Mutational analysis of a nanobody modelled against a Vulgatibacter response regulator

The target was a two-component response regulator from Vulgatibacter, possibly a single domain of that protein. The site examined comprised a helical surface bearing leucines and acidic residues, together with a neighboring loop. All structures and effects on binding were computed, and none was measured.

Target sequence: MHRHRVLLLEDEPELAELLIELLADLSYEVERAATMSEALSSLSKSTPCAIVADLTLPDVARADVVTRLRTRSKGASIVLMSAISSQDLEALGKREGVDGVIAKPFDLEHFERSIVLACRHEAREEAESEAEQQNV

Starting nanobody sequence: EVQLVESGGGLVQPGGSLRLSCVGSGRTFSIVMMGWYRQAPGQEPEFLARITRRGRINYADSVKGRFTISRDLAKSTVYLQMDYLKPEDTAVYYCNALLDTYLTPAWGQGTQVTVSS

Predicted structure:
Amino acid sequence: MHRHRVLLLEDEPELAELLIELLADLSYEVERAATMSEALSSLSKSTPCAIVADLTLPDVARADVVTRLRTRSKGASIVLMSAISSQDLEALGKREGVDGVIAKPFDLEHFERSIVLACRHEAREEAESEAEQQNV
Amino acid sequence: EVQLVESGGGLVQPGGSLRLSCVGSGRTFSIVMMGWYRQAPGQEPEFLARITRRGRINYADSVKGRFTISRDLAKSTVYLQMDYLKPEDTAVYYCNALLDTYLTPAWGQGTQVTVSS
């Protein structure tokens, strides 16, 4: 059975461990990064279907998180997590053009749906790009 | 809301076995994960085992190979089979559930396990 890979960028270890278990239960392969530096190192080695990133990280300003990820994301979907207000998070996500946002605290259903949509969107765009290349 | 009730604790000799049960009631459809923890006097709570809604199982290294978690979905019950018990396994054993709303934990009242000395 094919498993999609998710990069989870979360510096709080107990929440990260819990989210890894929940995503594995949905048959995702999860790699955790606790810092932006670790995330960029992972992205240099392979491309996940989605990056789930907390905005609060020890080595990057909140305003720079999406920009830094995009230097190496290679089209992977980006989903942001944050405890800032839902309105502010939605506005940030639209401004940066990310593939989803998850306000903390969150229901598991919302978390799961956001990841499924992010990975489905990335897979669809990859297939369309490959089809266009073959039709040239 | 979910209520959890543990049972099956008691006194057992070293090398013996016990099976703990944890029966869930209430909104059990909201449970995404169930598990077992223990706490000895003066120590931090210790994770032992958990099982997810889809059946994925994890064990702490300290009990792997000796403890087995299982469940009966029809009864909303999770079990902990404990084999080759040692005096250091003496503790209060707690059942725990993680709920889908905000990943909120629910806890049982605990059951005492004493491995004789």

Residues were numbered sequentially along each chain, without an antibody numbering scheme. Every mutant was made from the current lead and compared with it. The first lead was the starting nanobody, which had no reliable pose on the target.

Predicted binding after V32L in CDR1 and T52Y in CDR2 was tentatively reduced. Both mutations enlarged a side chain, but neither the mutant nor its parent docked convincingly, so contacts could not explain the difference.

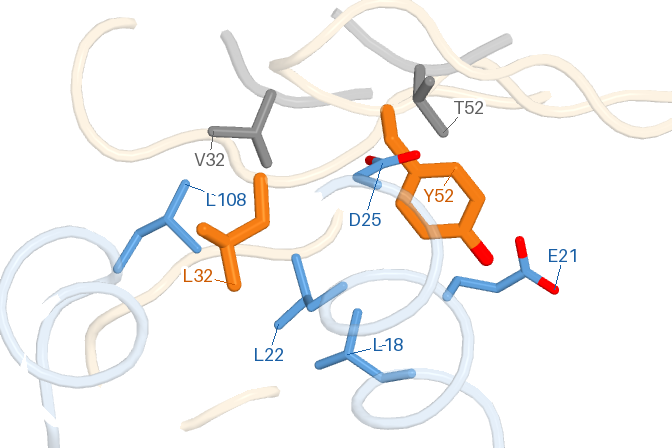
V32L and T52Y near target Leu22, Asp25 and Leu108, with old side chains in gray, new ones in orange and target residues in blue. Each close-up shows one of several predicted models, with close polar atoms joined by dashes; a bond that most other predictions lack is treated as absent in the text.

N58K, in CDR2, was expected to strengthen binding. A credible complex emerged, in which Lys58 lay against target Glu17 and Glu21 and formed a salt bridge with Glu17. A long, positively charged side chain apparently suited this acidic patch better than the short, neutral asparagine. This mutant became the lead.

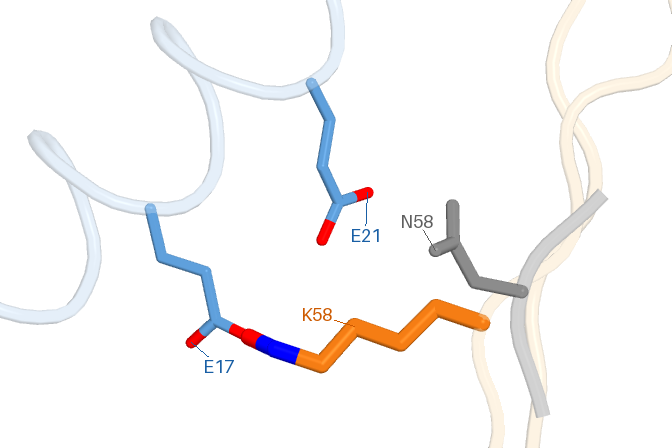
N58K with target Glu17 and Glu21.

Following T101Y in CDR3, the target was predicted to be bound far more weakly. Thr101 had only grazed target Asp107, yet the tyrosine mutant had no dependable pose. The ring may have been hard to accommodate, although so slight a contact explained little.

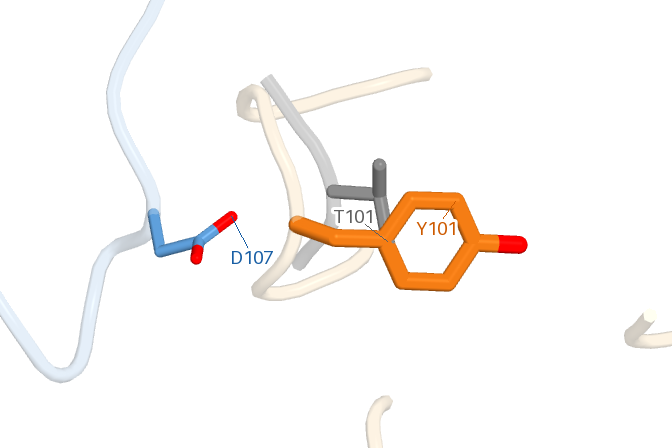
T101Y beside target Asp107.

Modelled binding after D100T and L103F, both in CDR3, fell sharply. Asp100 had hydrogen-bonded to the backbone of target Leu108 and Glu109, despite lying near the like charge of Glu109. Leu103 had rested against target Leu22, Phe106 and Leu108. The pose became uncertain, and either the branched threonine or the bulkier phenylalanine could have been responsible.

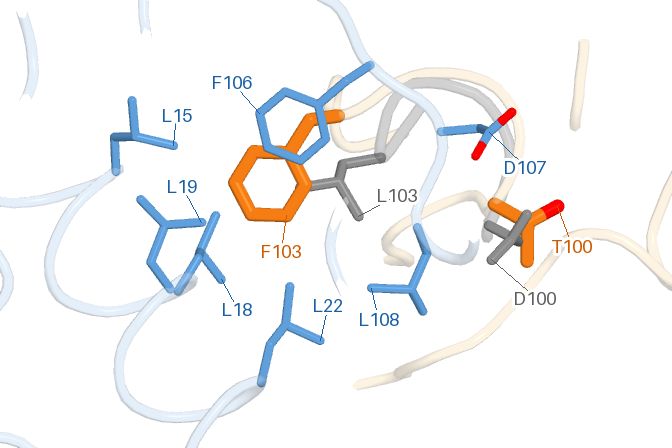
D100T and L103F with target Leu22, Phe106, Asp107 and Leu108.

R50Y in CDR2 with Y102R in CDR3 was expected to weaken binding greatly. Arg50 had formed salt bridges with target Glu17 and Glu21, which tyrosine cannot do. Tyr102 had covered target Pro105, Phe106 and Asp107 and made backbone hydrogen bonds to the last two. With both residues replaced, no reliable complex remained.

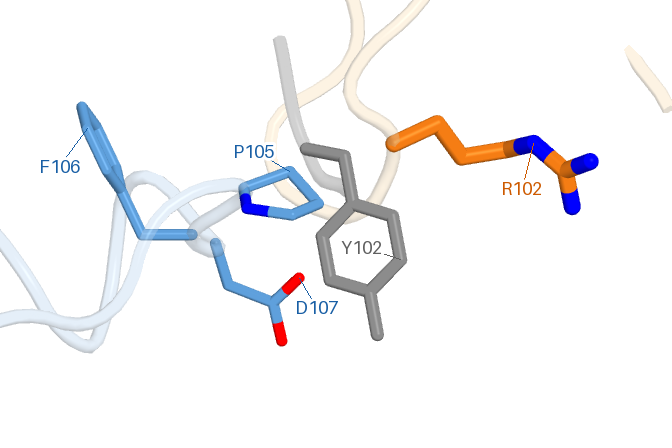
Y102R laid onto the earlier design's pose, with target Pro105, Phe106 and Asp107.

Following M33I in CDR1 and R54G in CDR2, the target was predicted to be bound better than by the current lead. Met33 had touched target Leu18 and Leu22, whereas Ile33 touched only Leu22. Gly54 gave up the arginine's packing on target Asp25 but kept the backbone hydrogen bond to it. Binder Arg56 gained a salt bridge with Asp25, and Arg50 now reached Leu18, while binder Thr52, Tyr102 and Leu103 each lost a packing contact. Removing a side chain may have let CDR2 settle differently around Asp25. Both mutations were carried forward.

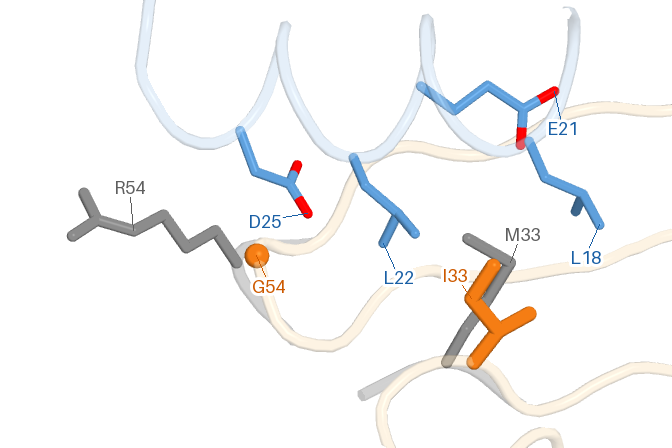
M33I and R54G with target Leu18, Leu22 and Asp25.

Predicted binding after the reversion G54R, combined with D100S in CDR3, was reduced. Ser100 removed a negative charge near target Asp107 and Glu109 and kept the backbone hydrogen bond with Leu108, but lost the aspartate's other contacts. Arg54 again leaned on target Asp25, and binder Arg56 lost its bonds to Ala24 and Asp25. This suggested that the two arginines competed for the same spot.

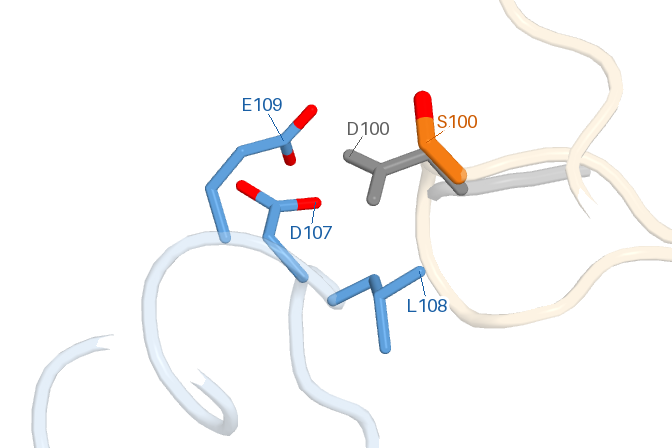
D100S with target Asp107, Leu108 and Glu109.

T52A with R56Q, both in CDR2, was expected to weaken binding severely. Thr52 had hydrogen-bonded to target Asp25, while Arg56 had made a salt bridge with it and a hydrogen bond to the Ala24 backbone. The mutant lacked both the hydroxyl and the charge, and it could not be placed with confidence.

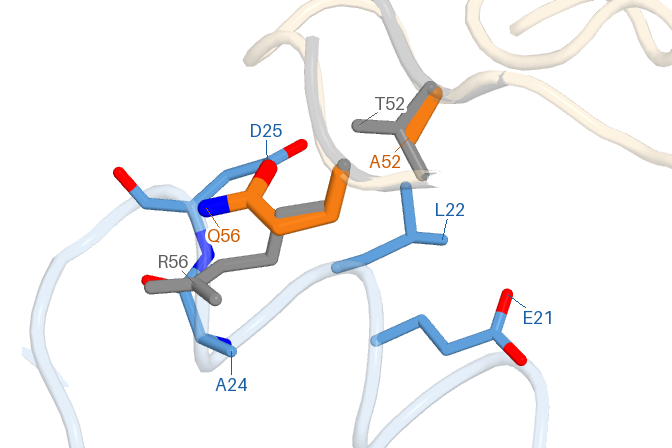
T52A and R56Q laid onto the earlier design's pose, with target Ala24 and Asp25.

Following T52P and R56Q in CDR2 and L103Y in CDR3, the target was predicted to be bound far less well. The same partners of target Asp25 were removed, and proline may also have strained the loop. Tyrosine added bulk and polarity where Leu103 had lightly touched target Leu15, Leu22 and Phe106. No convincing pose survived, and the three effects could not be separated.

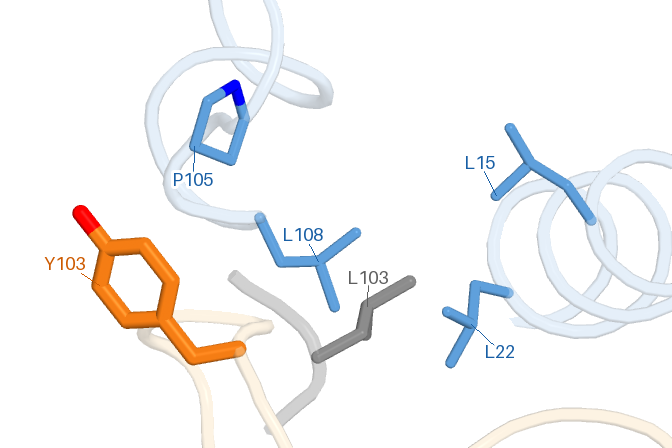
L103Y laid onto the earlier design's pose, with target Leu15, Leu22, Pro105 and Leu108.

Modelled binding after R56N and D100S improved. Asn56 replaced the arginine's salt bridge and Ala24 contacts with a hydrogen bond to target Asp25, so a positive charge was evidently dispensable here. Ser100 retained the backbone bond to target Leu108, probably with less repulsion from Asp107 and Glu109. Binder Val32 gained contact with target Leu22, and Thr52 with Glu21. Because D100S had also appeared in a weaker mutant, its own contribution was uncertain. The pair entered the lead.

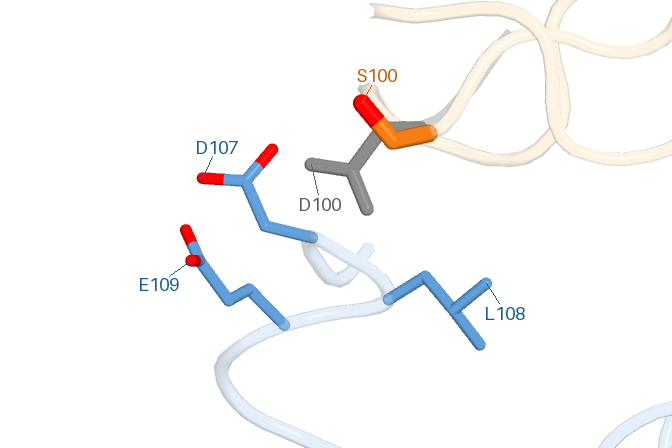
D100S beside target Asp107, Leu108 and Glu109.

G54T in CDR2, with L98I and Y102M in CDR3, was expected to weaken binding considerably. Thr54 pressed against target Asp25 and hydrogen-bonded to it. Ile98 lost the leucine's contact with target Leu18, as did the unchanged binder Arg50. Met102 still lay on target Pro105 and Phe106 with its backbone bond intact, but lacked an aromatic ring. With so much of the interface preserved, the contacts did not account for the size of the drop.

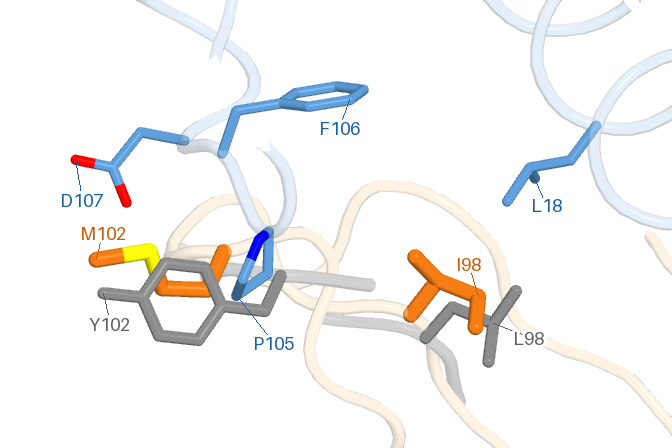
L98I and Y102M with target Leu18, Pro105, Phe106 and Asp107.

Following V32I alone, the target was predicted to be bound far worse than by the current lead. Val32 had nestled against target Leu22 and Leu108, and a single added carbon left the pose unreliable. The space between these leucines was probably tight, in keeping with the earlier mutant that carried V32L.

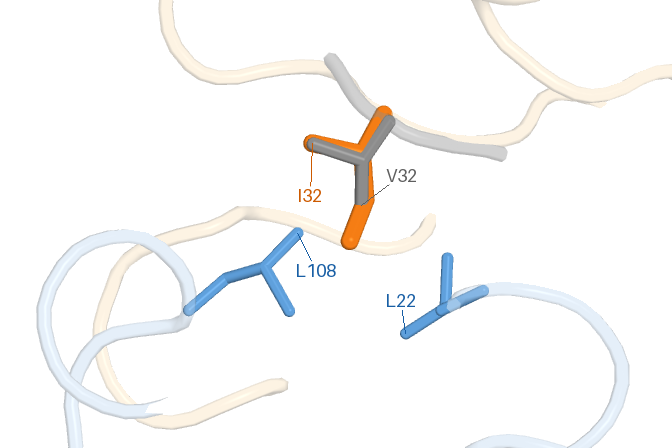
V32I with target Leu22 and Leu108.

Predicted binding after F29D in CDR1 and binder P105H in CDR3 was essentially unchanged. Neither position touched the target consistently before or after mutation. Binder Leu103 gained packing on target Phe106 and Leu108 without a clear benefit, and the lead was retained.

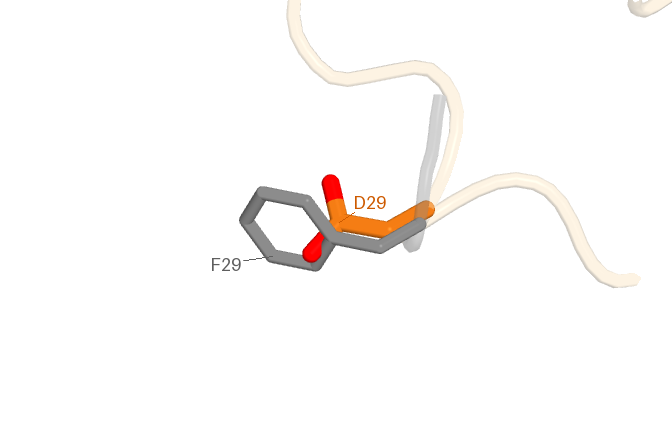
F29D, with no target residue close enough to be drawn.

G54H, S100V and Y102N together were expected to weaken binding markedly. All three original residues had made backbone hydrogen bonds, to target Asp25, Leu108 and Phe106 respectively. The mutations added bulk at the first two positions and removed the ring covering the target loop at the third. Any of them could have caused the loss of a credible pose.

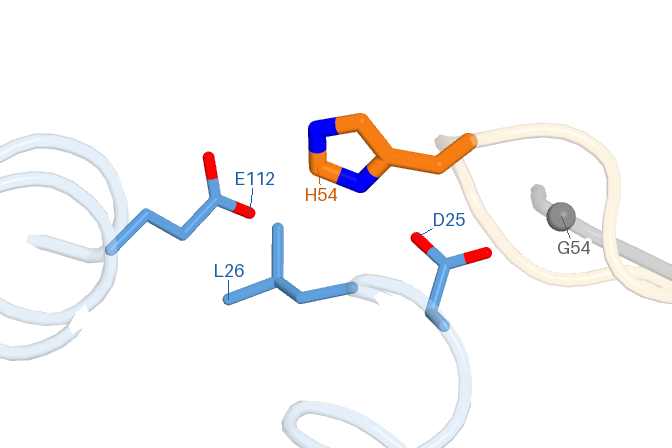
G54H with target Asp25, Leu26 and Glu112.

Following T28I in CDR1, with L98V and P105H in CDR3, the target was predicted to be bound better than by the current lead. Binder positions 28 and 105 made no lasting contact in either form, and Val98 gave up the leucine's contact with target Leu18. Binder Leu103 gained packing on target Phe106 and Leu108, but this had also occurred in mutants that did not improve. The benefit was therefore probably indirect, and the contacts left it unexplained. All three mutations were kept.

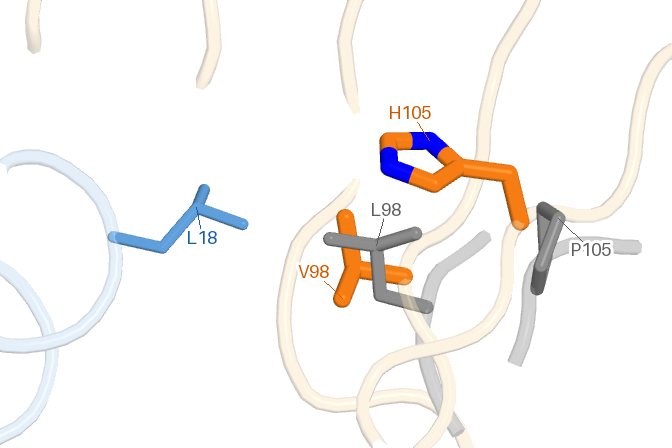
L98V and P105H, with target Leu18.

Modelled binding after G54P and L103R dropped steeply, and no dependable pose was found. Gly54 had made a backbone hydrogen bond to target Asp25, which the rigid proline, lacking an amide hydrogen, may have disrupted. Arginine brought a charge to the nonpolar surface of target Phe106 and Leu108, where Leu103 had sat.

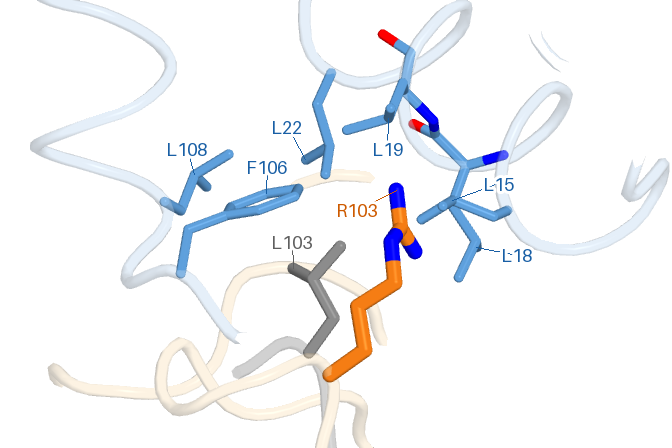
L103R laid onto the earlier design's pose, with target Leu22, Phe106 and Leu108.

G54K alone was expected to weaken binding. The backbone hydrogen bond of Gly54 to target Asp25 gave way to a bond with that residue's backbone, and both Lys54 and binder Thr52 packed against it. No salt bridge formed despite the opposite charges. Together with the other mutants at this position, the result suggested that the loop fitted best without a side chain there.

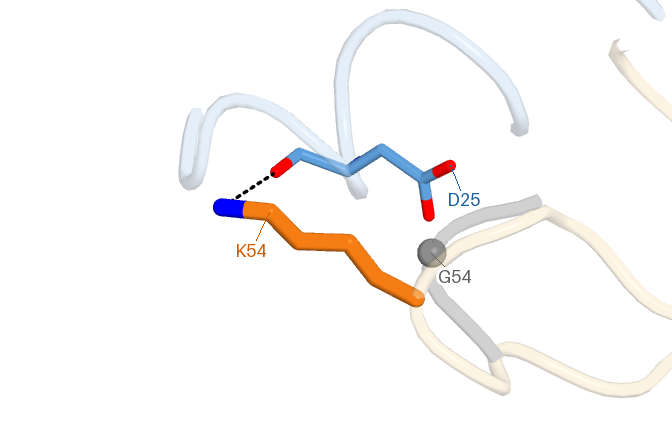
G54K beside target Asp25.

The best design overall carried T28I, M33I, R54G, R56N, N58K, L98V, D100S and P105H. It had a confidently modelled interface and was predicted to bind far better than the starting nanobody.

Final nanobody sequence: EVQLVESGGGLVQPGGSLRLSCVGSGRIFSIVIMGWYRQAPGQEPEFLARITRGGNIKYADSVKGRFTISRDLAKSTVYLQMDYLKPEDTAVYYCNAVLSTYLTHAWGQGTQVTVSS

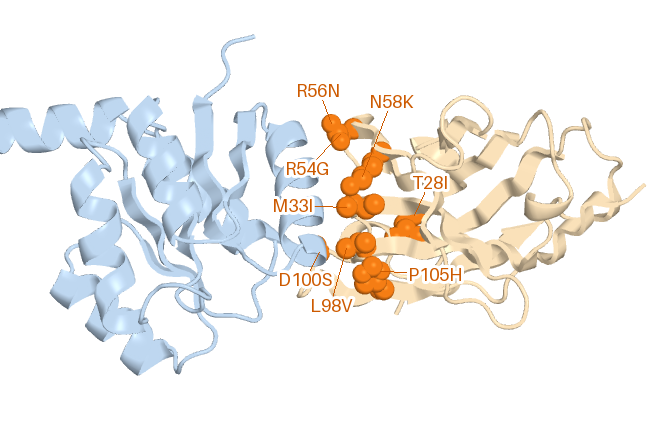
The final complex, with the target in pale blue, the binder in pale orange and side chains that differ from the start as orange spheres.

The predictions favored positive charge opposite target Glu17 and Glu21, supplied by binder Arg50 and Lys58. At target Asp25 they favored compact, neutral hydrogen-bonding partners, namely Thr52 and the backbone of Gly54. Asparagine was accommodated at binder position 56, although it was not among the final contacts. The nonpolar surface of target Leu22, Phe106 and Leu108 was best matched by modest aliphatic side chains, binder Val32, Ile33 and Leu103. Along the target loop, the preferred arrangement was a small, uncharged Ser100 bonded to the Leu108 backbone, with an aromatic Tyr102 lying over Pro105 and Phe106 and bonded to the Phe106 backbone.

Single mutations argued against extra bulk at binder position 32, tyrosine at 101 and lysine at 54. Combined mutations argued, less conclusively, against other side chains at 54, branched residues at 100, aromatic or charged residues at 103, and the replacement of Arg50, Thr52 or Tyr102.